Nanobody variants against a fimbrial periplasmic chaperone

The target is a fimbria/pilus periplasmic chaperone from Enterobacterales: MKKTSIYTFFVLTLLNSEYSSAAIALDRTRAIYEEGTKAISLKISNESNQLPYLAQAWIEDENFNKVTKPLLITPPIQRIEPGSKSMIRISSLPEVKDLPQDRETLFYFNLREIPPRSDKPNIMQIALQTRIKLFYRPSSIMTDSGKPWQNKLILTKEKNGYTVENPTGYYITIPDIQSYN

The starting nanobody, numbered sequentially along the chain: QVQLQESGGGLVQAGGSLRLSCAASGGTISNYALAWFRQAPGKAREFAAGILLDDFRTDYEDSVKGRFTISRDNAKNTMYLQMNSLKPEDTAVYYCAAKPYFSVDPNNLFGNMDYWGKGTQVTVSS

Every structure and outcome here comes from computation, with each mutant judged on its predicted interface and none measured in an assay.

1. Leu52→Met, in CDR2 of the binder, ranks lower than the starting design, which stays as the template. Leu52 rests against Leu54 and Ile114 of the target, whereas the methionine mutant cannot be placed reliably. Both side chains are hydrophobic, so the difference may lie in shape, with a compact, branched leucine suiting this patch better than a longer, more flexible chain.

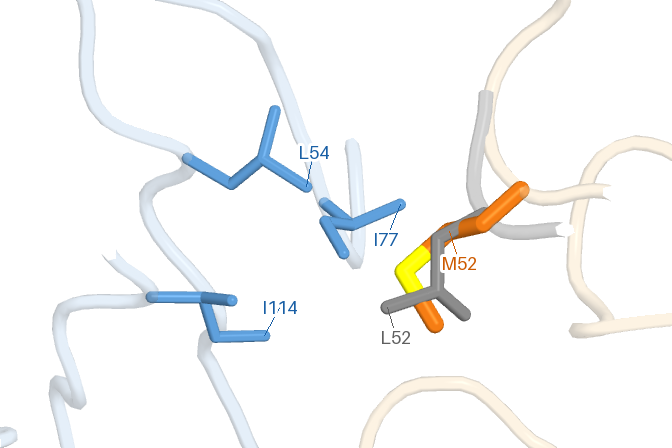
Leu52→Met, with the old side chain in gray, the new one in orange, and target Leu54, Ile77 and Ile114 in blue. Each close-up shows one of several predicted models, with close polar atoms joined by dashes; the description keeps to bonds found in a majority of the models.

2. Leu53→Asp, the next position in CDR2, leaves the ranking about level and is not kept. The leucine lies across target Ile77, Gln78 and Arg79, while the aspartate only grazes Arg79. Either that packing is worth little here, or a negative charge near the arginine makes up for its loss.

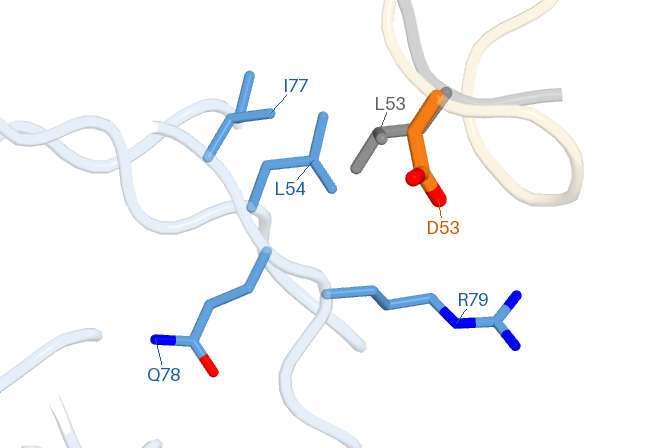
Leu53→Asp beside target Leu54, Ile77, Gln78 and Arg79.

3. Tyr101→Leu, Phe102→Asn and Ser103→Lys, all in CDR3, together come out behind in the prediction. In the template, Tyr101 leans on target Ile77 and makes a backbone hydrogen bond to target Gln56. Phe102 meets target Trp58 and Thr68 and bonds through its backbone to target Lys66, which Ser103 just brushes. The mutant has no dependable binding mode. Removing two aromatic rings could cost packing, and the new lysine could be repelled by target Lys66, but these effects cannot be separated.

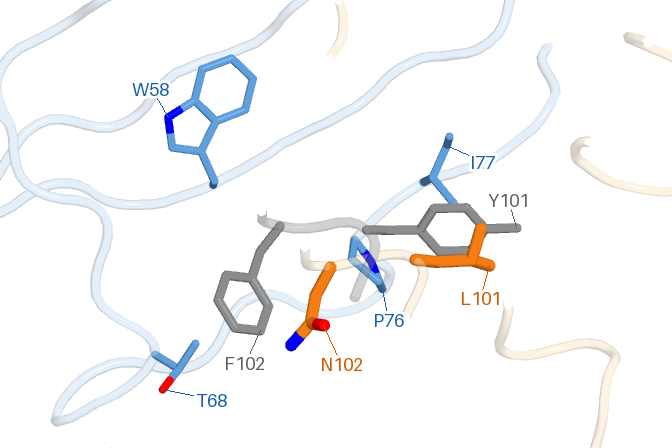
Phe102→Asn and Tyr101→Leu, shown with target Trp58, Thr68, Pro76 and Ile77.

4. With Phe56→Leu in CDR2 and Ser103→His and Leu109→Phe in CDR3, predicted binding is much stronger, and this mutant becomes the template. Leu56 keeps the phenylalanine's contacts with target Pro52, Tyr53, Leu54 and Pro116, gives up Arg79 and Pro115, and adds a main-chain to main-chain hydrogen bond with target Arg117. Phe109 settles against target Ile114, which the leucine hardly reached, while His103 is as marginal as the serine.

The neighbours adjust too. Binder Asp54 forms a salt bridge with target Arg79, Leu52 reaches target Ile77 and Arg57 meets target Ile114, although Tyr101 loses its hydrogen bond to target Gln56. A smaller residue at 56 may let CDR2 seat more closely while the ring at 109 fills a gap, but the gain belongs to the three changes as a set.

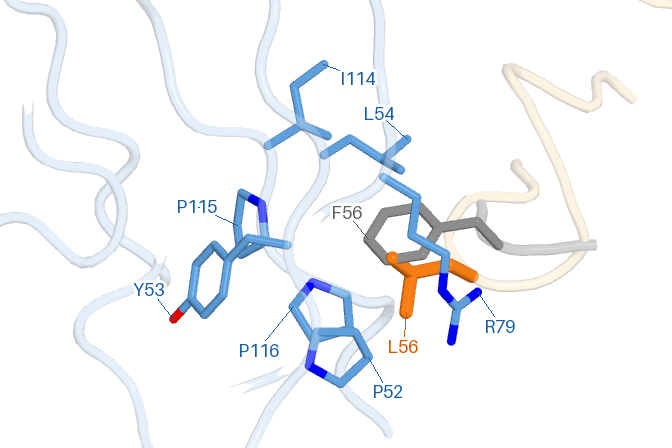
Phe56→Leu among target Pro52, Tyr53, Leu54, Arg79, Ile114, Pro115 and Pro116.

5. The reversal Leu56→Phe, combined with Lys99→Val and Phe102→Tyr in CDR3, scores below the new template. Phe56 resumes its earlier contacts, and the main-chain bond to target Arg117 disappears. So do the bridge from Asp54 to target Arg79 and the contact of Arg57 with target Ile114. Tyr102 keeps the backbone bond to target Lys66 but lies against target Thr68 instead of Pro76, and position 99 has no lasting contact either way. The pattern fits the idea that leucine helps CDR2 seat, although the other two changes may contribute.

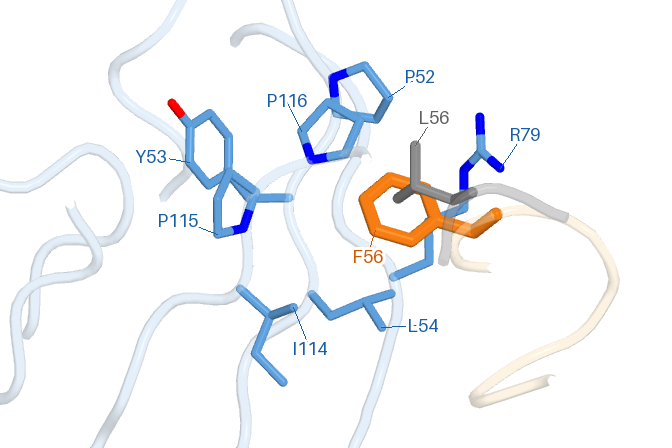
Leu56→Phe with target Pro52 to Leu54, Arg79 and Ile114 to Pro116.

6. Arg57→Val in CDR2, with Tyr101→Phe and Phe102→Tyr in CDR3, ranks far lower. In the template, Arg57 lies along target Ile114, Tyr101 covers target Pro76 and Ile77, and Phe102 also touches that proline. The prediction finds no convincing arrangement for the mutant, so its contacts cannot tell us which change matters. Valine lacks the reach of arginine, and even moving a hydroxyl from one ring to its neighbour could disturb a close fit.

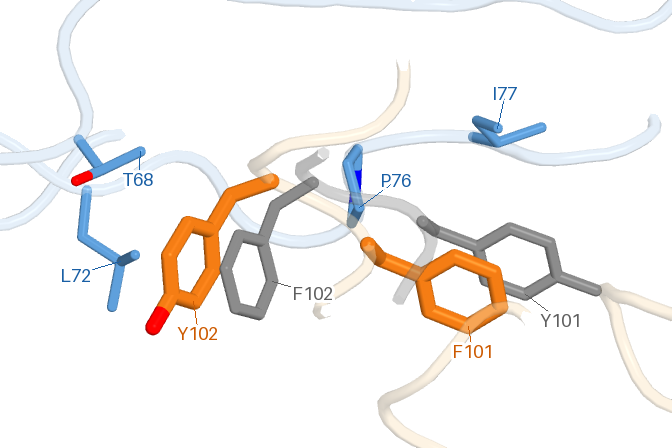
Phe102→Tyr and Tyr101→Phe near target Thr68, Leu72, Pro76 and Ile77.

7. Asp55→Tyr, alone in CDR2, makes predicted binding much weaker. The aspartate has only a glancing contact with target Arg79, yet with tyrosine there the nanobody no longer docks with any certainty. So small a contact does not explain so large a loss. The acid may offer longer-range attraction to the arginine or help shape the loop, or the ring may simply be too bulky.

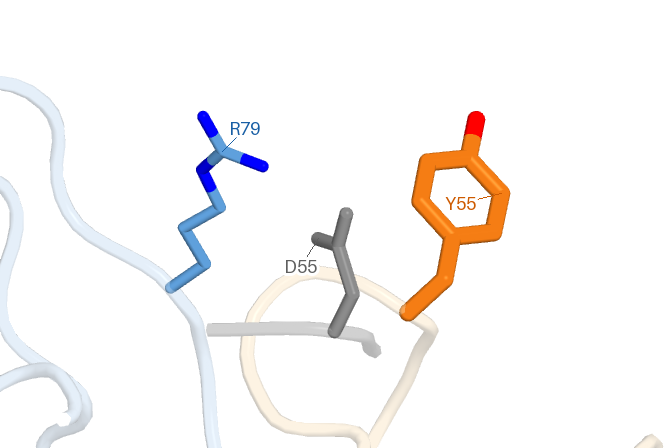
Asp55→Tyr next to target Arg79.

8. A mutant carrying Leu53→Asp and Leu56→Phe in CDR2 and Val104→Leu in CDR3 falls far behind in the prediction. In the template, Leu53 contacts target Leu54, Gln78 and Arg79, and Leu56 makes the main-chain bond to target Arg117. Val104 touches target Ile77 while its backbone bonds to target Gln56 and Lys66. No trustworthy complex emerges for the mutant. Asp53 was tolerated in the starting design, which casts more suspicion on the larger side chains at 56 and 104, though that tolerance need not carry over to this template.

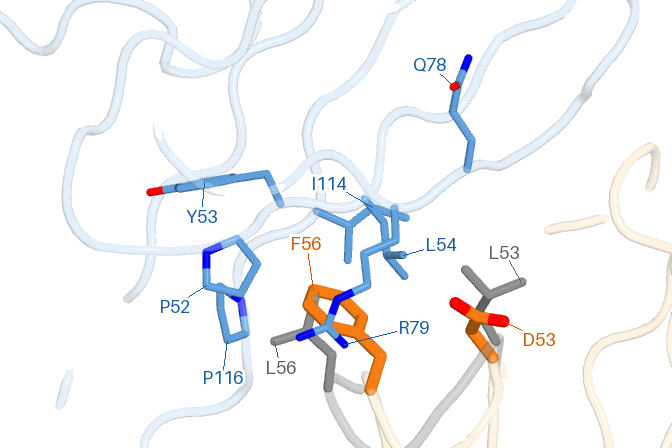
Leu56→Phe and Leu53→Asp, with target Pro52 to Leu54, Gln78, Arg79, Ile114 and Pro116.

9. With Asp55→Ser and Thr58→Asp in CDR2 and Asp105→His in CDR3, the modelled interface deteriorates sharply. Locally Asp58 looks attractive, making a salt bridge and a backbone hydrogen bond to target Arg117, which the threonine only skimmed. But Ser55 and His105 lose the light contacts that the aspartates had with target Arg79 and Gln56, respectively, and binder Leu52 and Val104 both come away from target Ile77. The new salt bridge apparently cannot pay for what is lost, perhaps that hydrophobic packing or the two original charges.

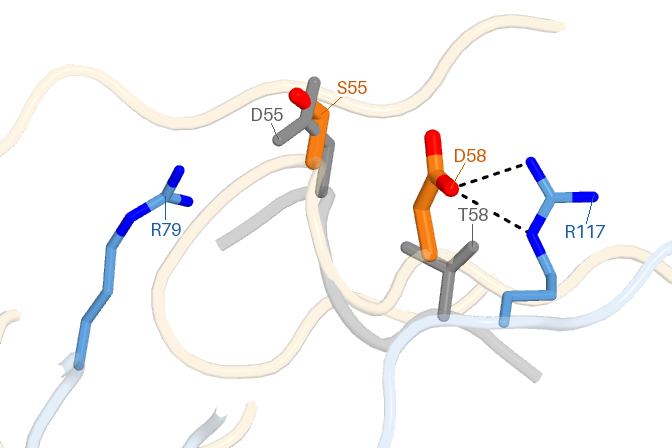
Thr58→Asp and Asp55→Ser alongside target Arg79 and Arg117.

10. Leu56→Tyr on its own scores far below the template. The tyrosine contacts target Pro52, Leu54, Arg79 and Pro116 and finds a hydrogen bond to the backbone of target Ile114, but the main-chain bond to target Arg117 is gone. Binder Leu53 and Asp54 lose their packing and salt bridge with target Arg79, and Arg57 leaves target Ile114. Much the same happened with phenylalanine in mutant 5, and here the position is isolated. An aromatic ring at 56 seems to make its own contacts at the expense of the rest of CDR2.

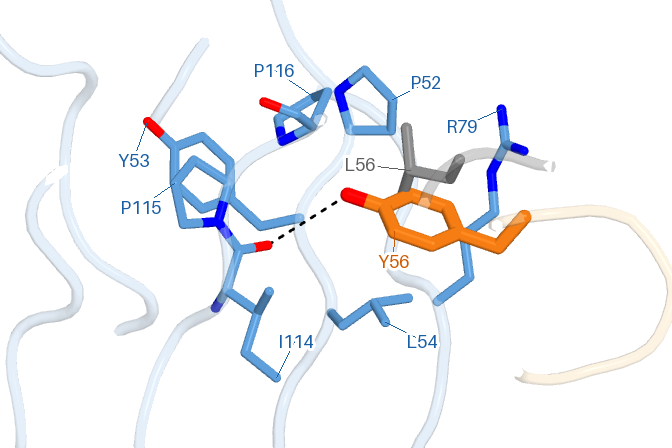
Leu56→Tyr surrounded by target Pro52 to Leu54, Arg79 and Ile114 to Pro116.

11. Leu52→Tyr, Asp54→Glu and Asp55→Tyr, all in CDR2, rank much lower together. Leu52 normally sits among target Leu54, Ile77 and Ile114, with Asp54 paired to target Arg79 and Asp55 close by. The mutant's placement is too uncertain to read. Tyr55 was very costly by itself and could account for the result, so we learn little about a ring at 52 or a longer acid at 54.

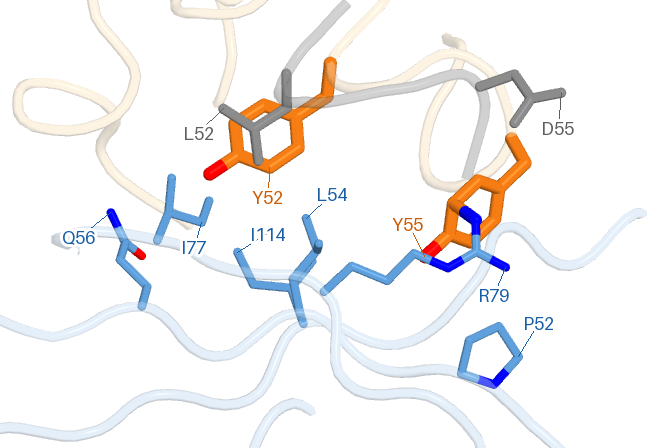
Leu52→Tyr and Asp55→Tyr, with target Pro52, Leu54, Gln56, Ile77, Arg79 and Ile114.

12. Arg57→Asn in CDR2, plus Tyr101→Phe and Val104→Glu in CDR3, gives far weaker predicted binding. All three original residues touch nonpolar parts of the target: Arg57 meets its Ile114, Tyr101 its Pro76 and Ile77, and Val104 its Ile77. There is no reliable model of the new contacts. A carboxylate against an isoleucine would be costly to desolvate, but this mutant also shares Phe101 and the loss of Arg57 with mutant 6, so any of the three could be responsible.

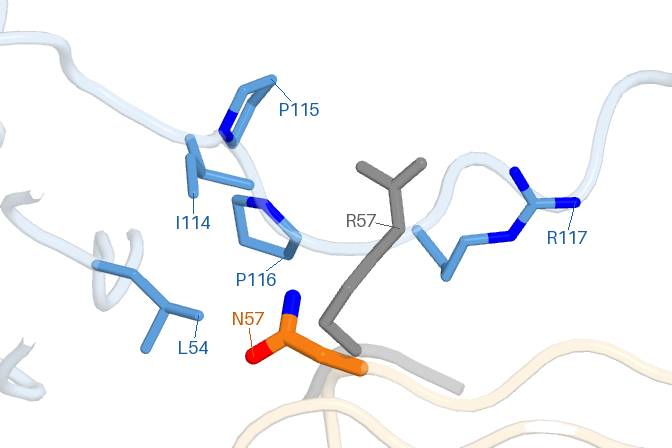
Arg57→Asn beside target Leu54 and Ile114 to Arg117.

13. Pro106→Trp, in CDR3, comes out ahead in the prediction and joins the template. The proline contacted target Trp58, whereas the indole spreads over target Arg112, Ile114, Pro115, Gln125 and Ala127. CDR2 gains as well: Asp55 now forms a salt bridge with target Arg79, Leu56 touches the same arginine, and Arg57 hydrogen bonds to the backbone of target Pro115. In exchange, Phe102 leaves target Pro76, Val104 leaves target Ile77, and Asn107 loses a hydrogen bond to target Arg112. This single change earns the credit, probably because a broad ring covers surface that proline cannot reach, though freeing the backbone may also help.

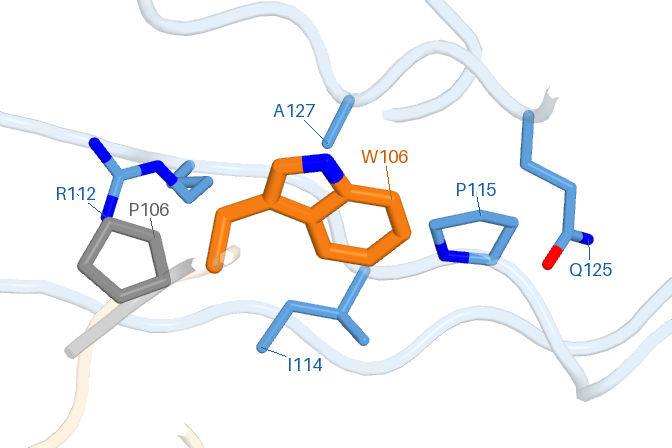
Pro106→Trp, with the old binder laid onto the new pose, beside target Arg112, Ile114, Pro115, Gln125 and Ala127.

14. Leu53→Glu in CDR2, with Asp105→Trp and Trp106→Gln in CDR3, scores far below this template. Gln106 makes a backbone hydrogen bond to target Arg112 but replaces none of the indole's packing. Trp105 finds target Trp58 and Lys66, at the price of the salt bridge that Asp105 now makes with target Arg112. Glu53 retains target Leu54 but not Gln78 or Arg79, and binder Leu52 slips off target Ile77. The losses cannot be apportioned, but in this combination a tryptophan one position earlier does not make up for them.

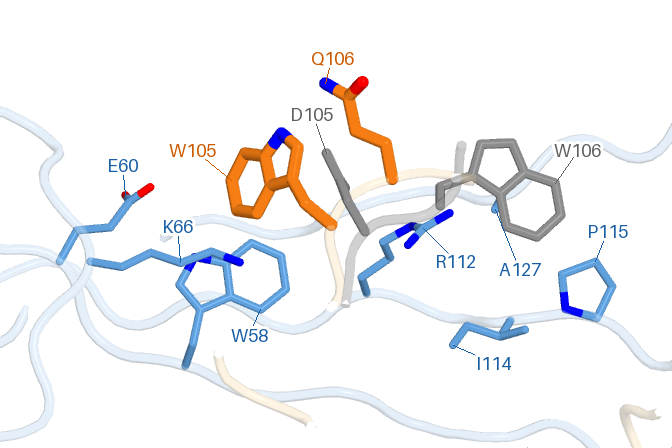
Trp106→Gln and Asp105→Trp, with target Trp58, Glu60, Lys66, Arg112, Ile114, Pro115 and Ala127.

15. After Leu53→Thr and Asp54→Gln in CDR2 and Asp105→Trp in CDR3, predicted binding is again much weaker. These changes shorten a side chain that lies over target Leu54, Gln78 and Arg79, and remove the acids that pair Asp54 with target Arg79 and Asp105 with target Arg112. Losing a salt bridge from each loop is a plausible cause, although the mutant adopts no well-defined position in which to check it.

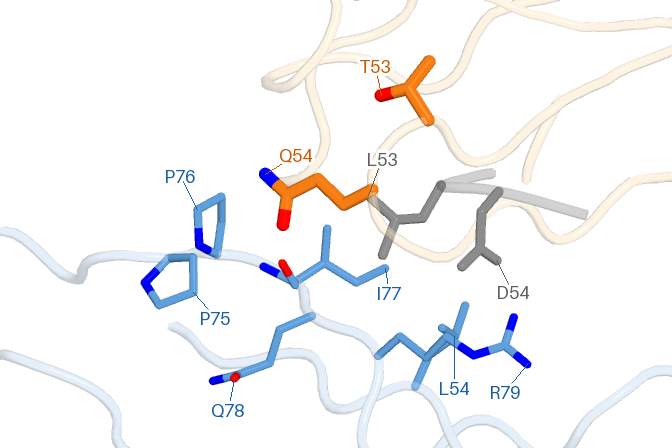
Asp54→Gln and Leu53→Thr, with the mutant laid onto the template's pose, near target Leu54 and Pro75 to Arg79.

16. Phe109→Tyr, in CDR3, ranks lower than the template. The ring still lies against target Ile114, and Trp106 even picks up target Trp58. The losses appear at binder Arg57, which gives up its hydrogen bonds to target Gln125 and the Pro115 backbone, along with its contact with target Arg117. The added hydroxyl seems to unsettle this neighbouring network, even though the ring's own contact survives.

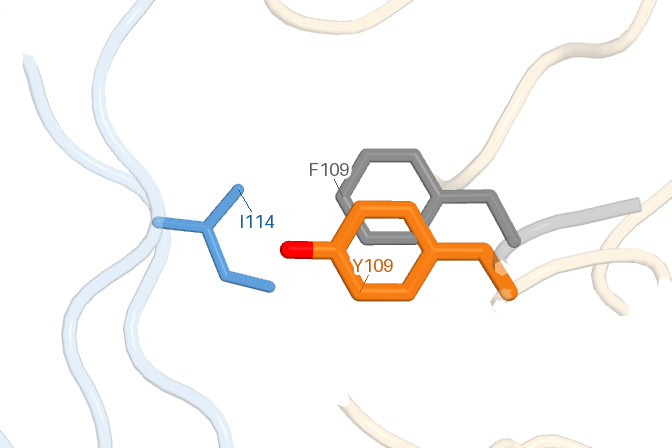
Phe109→Tyr beside target Ile114.

17. With Val104→Ile in CDR3, the modelled interface deteriorates severely. Valine makes a backbone hydrogen bond to target Gln56, while isoleucine loses it and only brushes target Gln56, Lys66 and Arg112. One extra methylene may be enough to hold the main chain away from the surface. That would also fit the poor showing of the mutants containing Leu104 and Glu104.

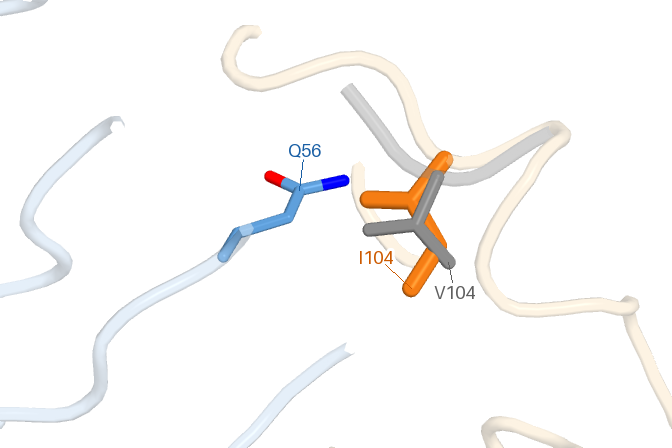
Val104→Ile next to target Gln56.

The best design is mutant 13, which carries Phe56→Leu, Ser103→His, Pro106→Trp and Leu109→Phe. It ranks far above the starting nanobody, and its interface is predicted with moderate confidence.

Its sequence is: QVQLQESGGGLVQAGGSLRLSCAASGGTISNYALAWFRQAPGKAREFAAGILLDDLRTDYEDSVKGRFTISRDNAKNTMYLQMNSLKPEDTAVYYCAAKPYFHVDWNNFFGNMDYWGKGTQVTVSS

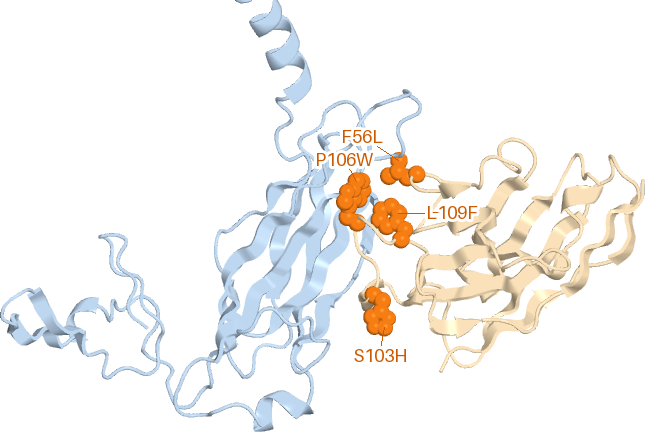
The whole final complex, with the target in pale blue, the binder in pale orange and the side chains that differ from the start as orange spheres.

Against this target, the predictions favor a binder that covers the chaperone's Leu54, Ile77 and Ile114 with well-fitted hydrophobic side chains and meets the nearby arginines with acids. In CDR2, that means leucine at 52 and at 56, where it goes with a main-chain bond to target Arg117. Asp54 and Asp55 pair with target Arg79, Asp59 pairs with target Arg117, and the long Arg57 reaches target Ile114, Pro115 and Gln125. Leu53 adds packing, although aspartate did about as well there in the starting design.

In CDR3, the predictions favor tryptophan at 106, phenylalanine at 109 against target Ile114, and a compact valine at 104 with its backbone bonded to target Gln56. The best design also keeps the aromatic Tyr101 and Phe102 and the salt bridge from Asp105 to target Arg112, though these were only changed in combinations, and His103 has no demonstrated role of its own. The changes to avoid are an aromatic ring at 56, tyrosine at 55 or 109, methionine at 52 and larger side chains at 104, and probably also removal of the acids facing target Arg79 and Arg112.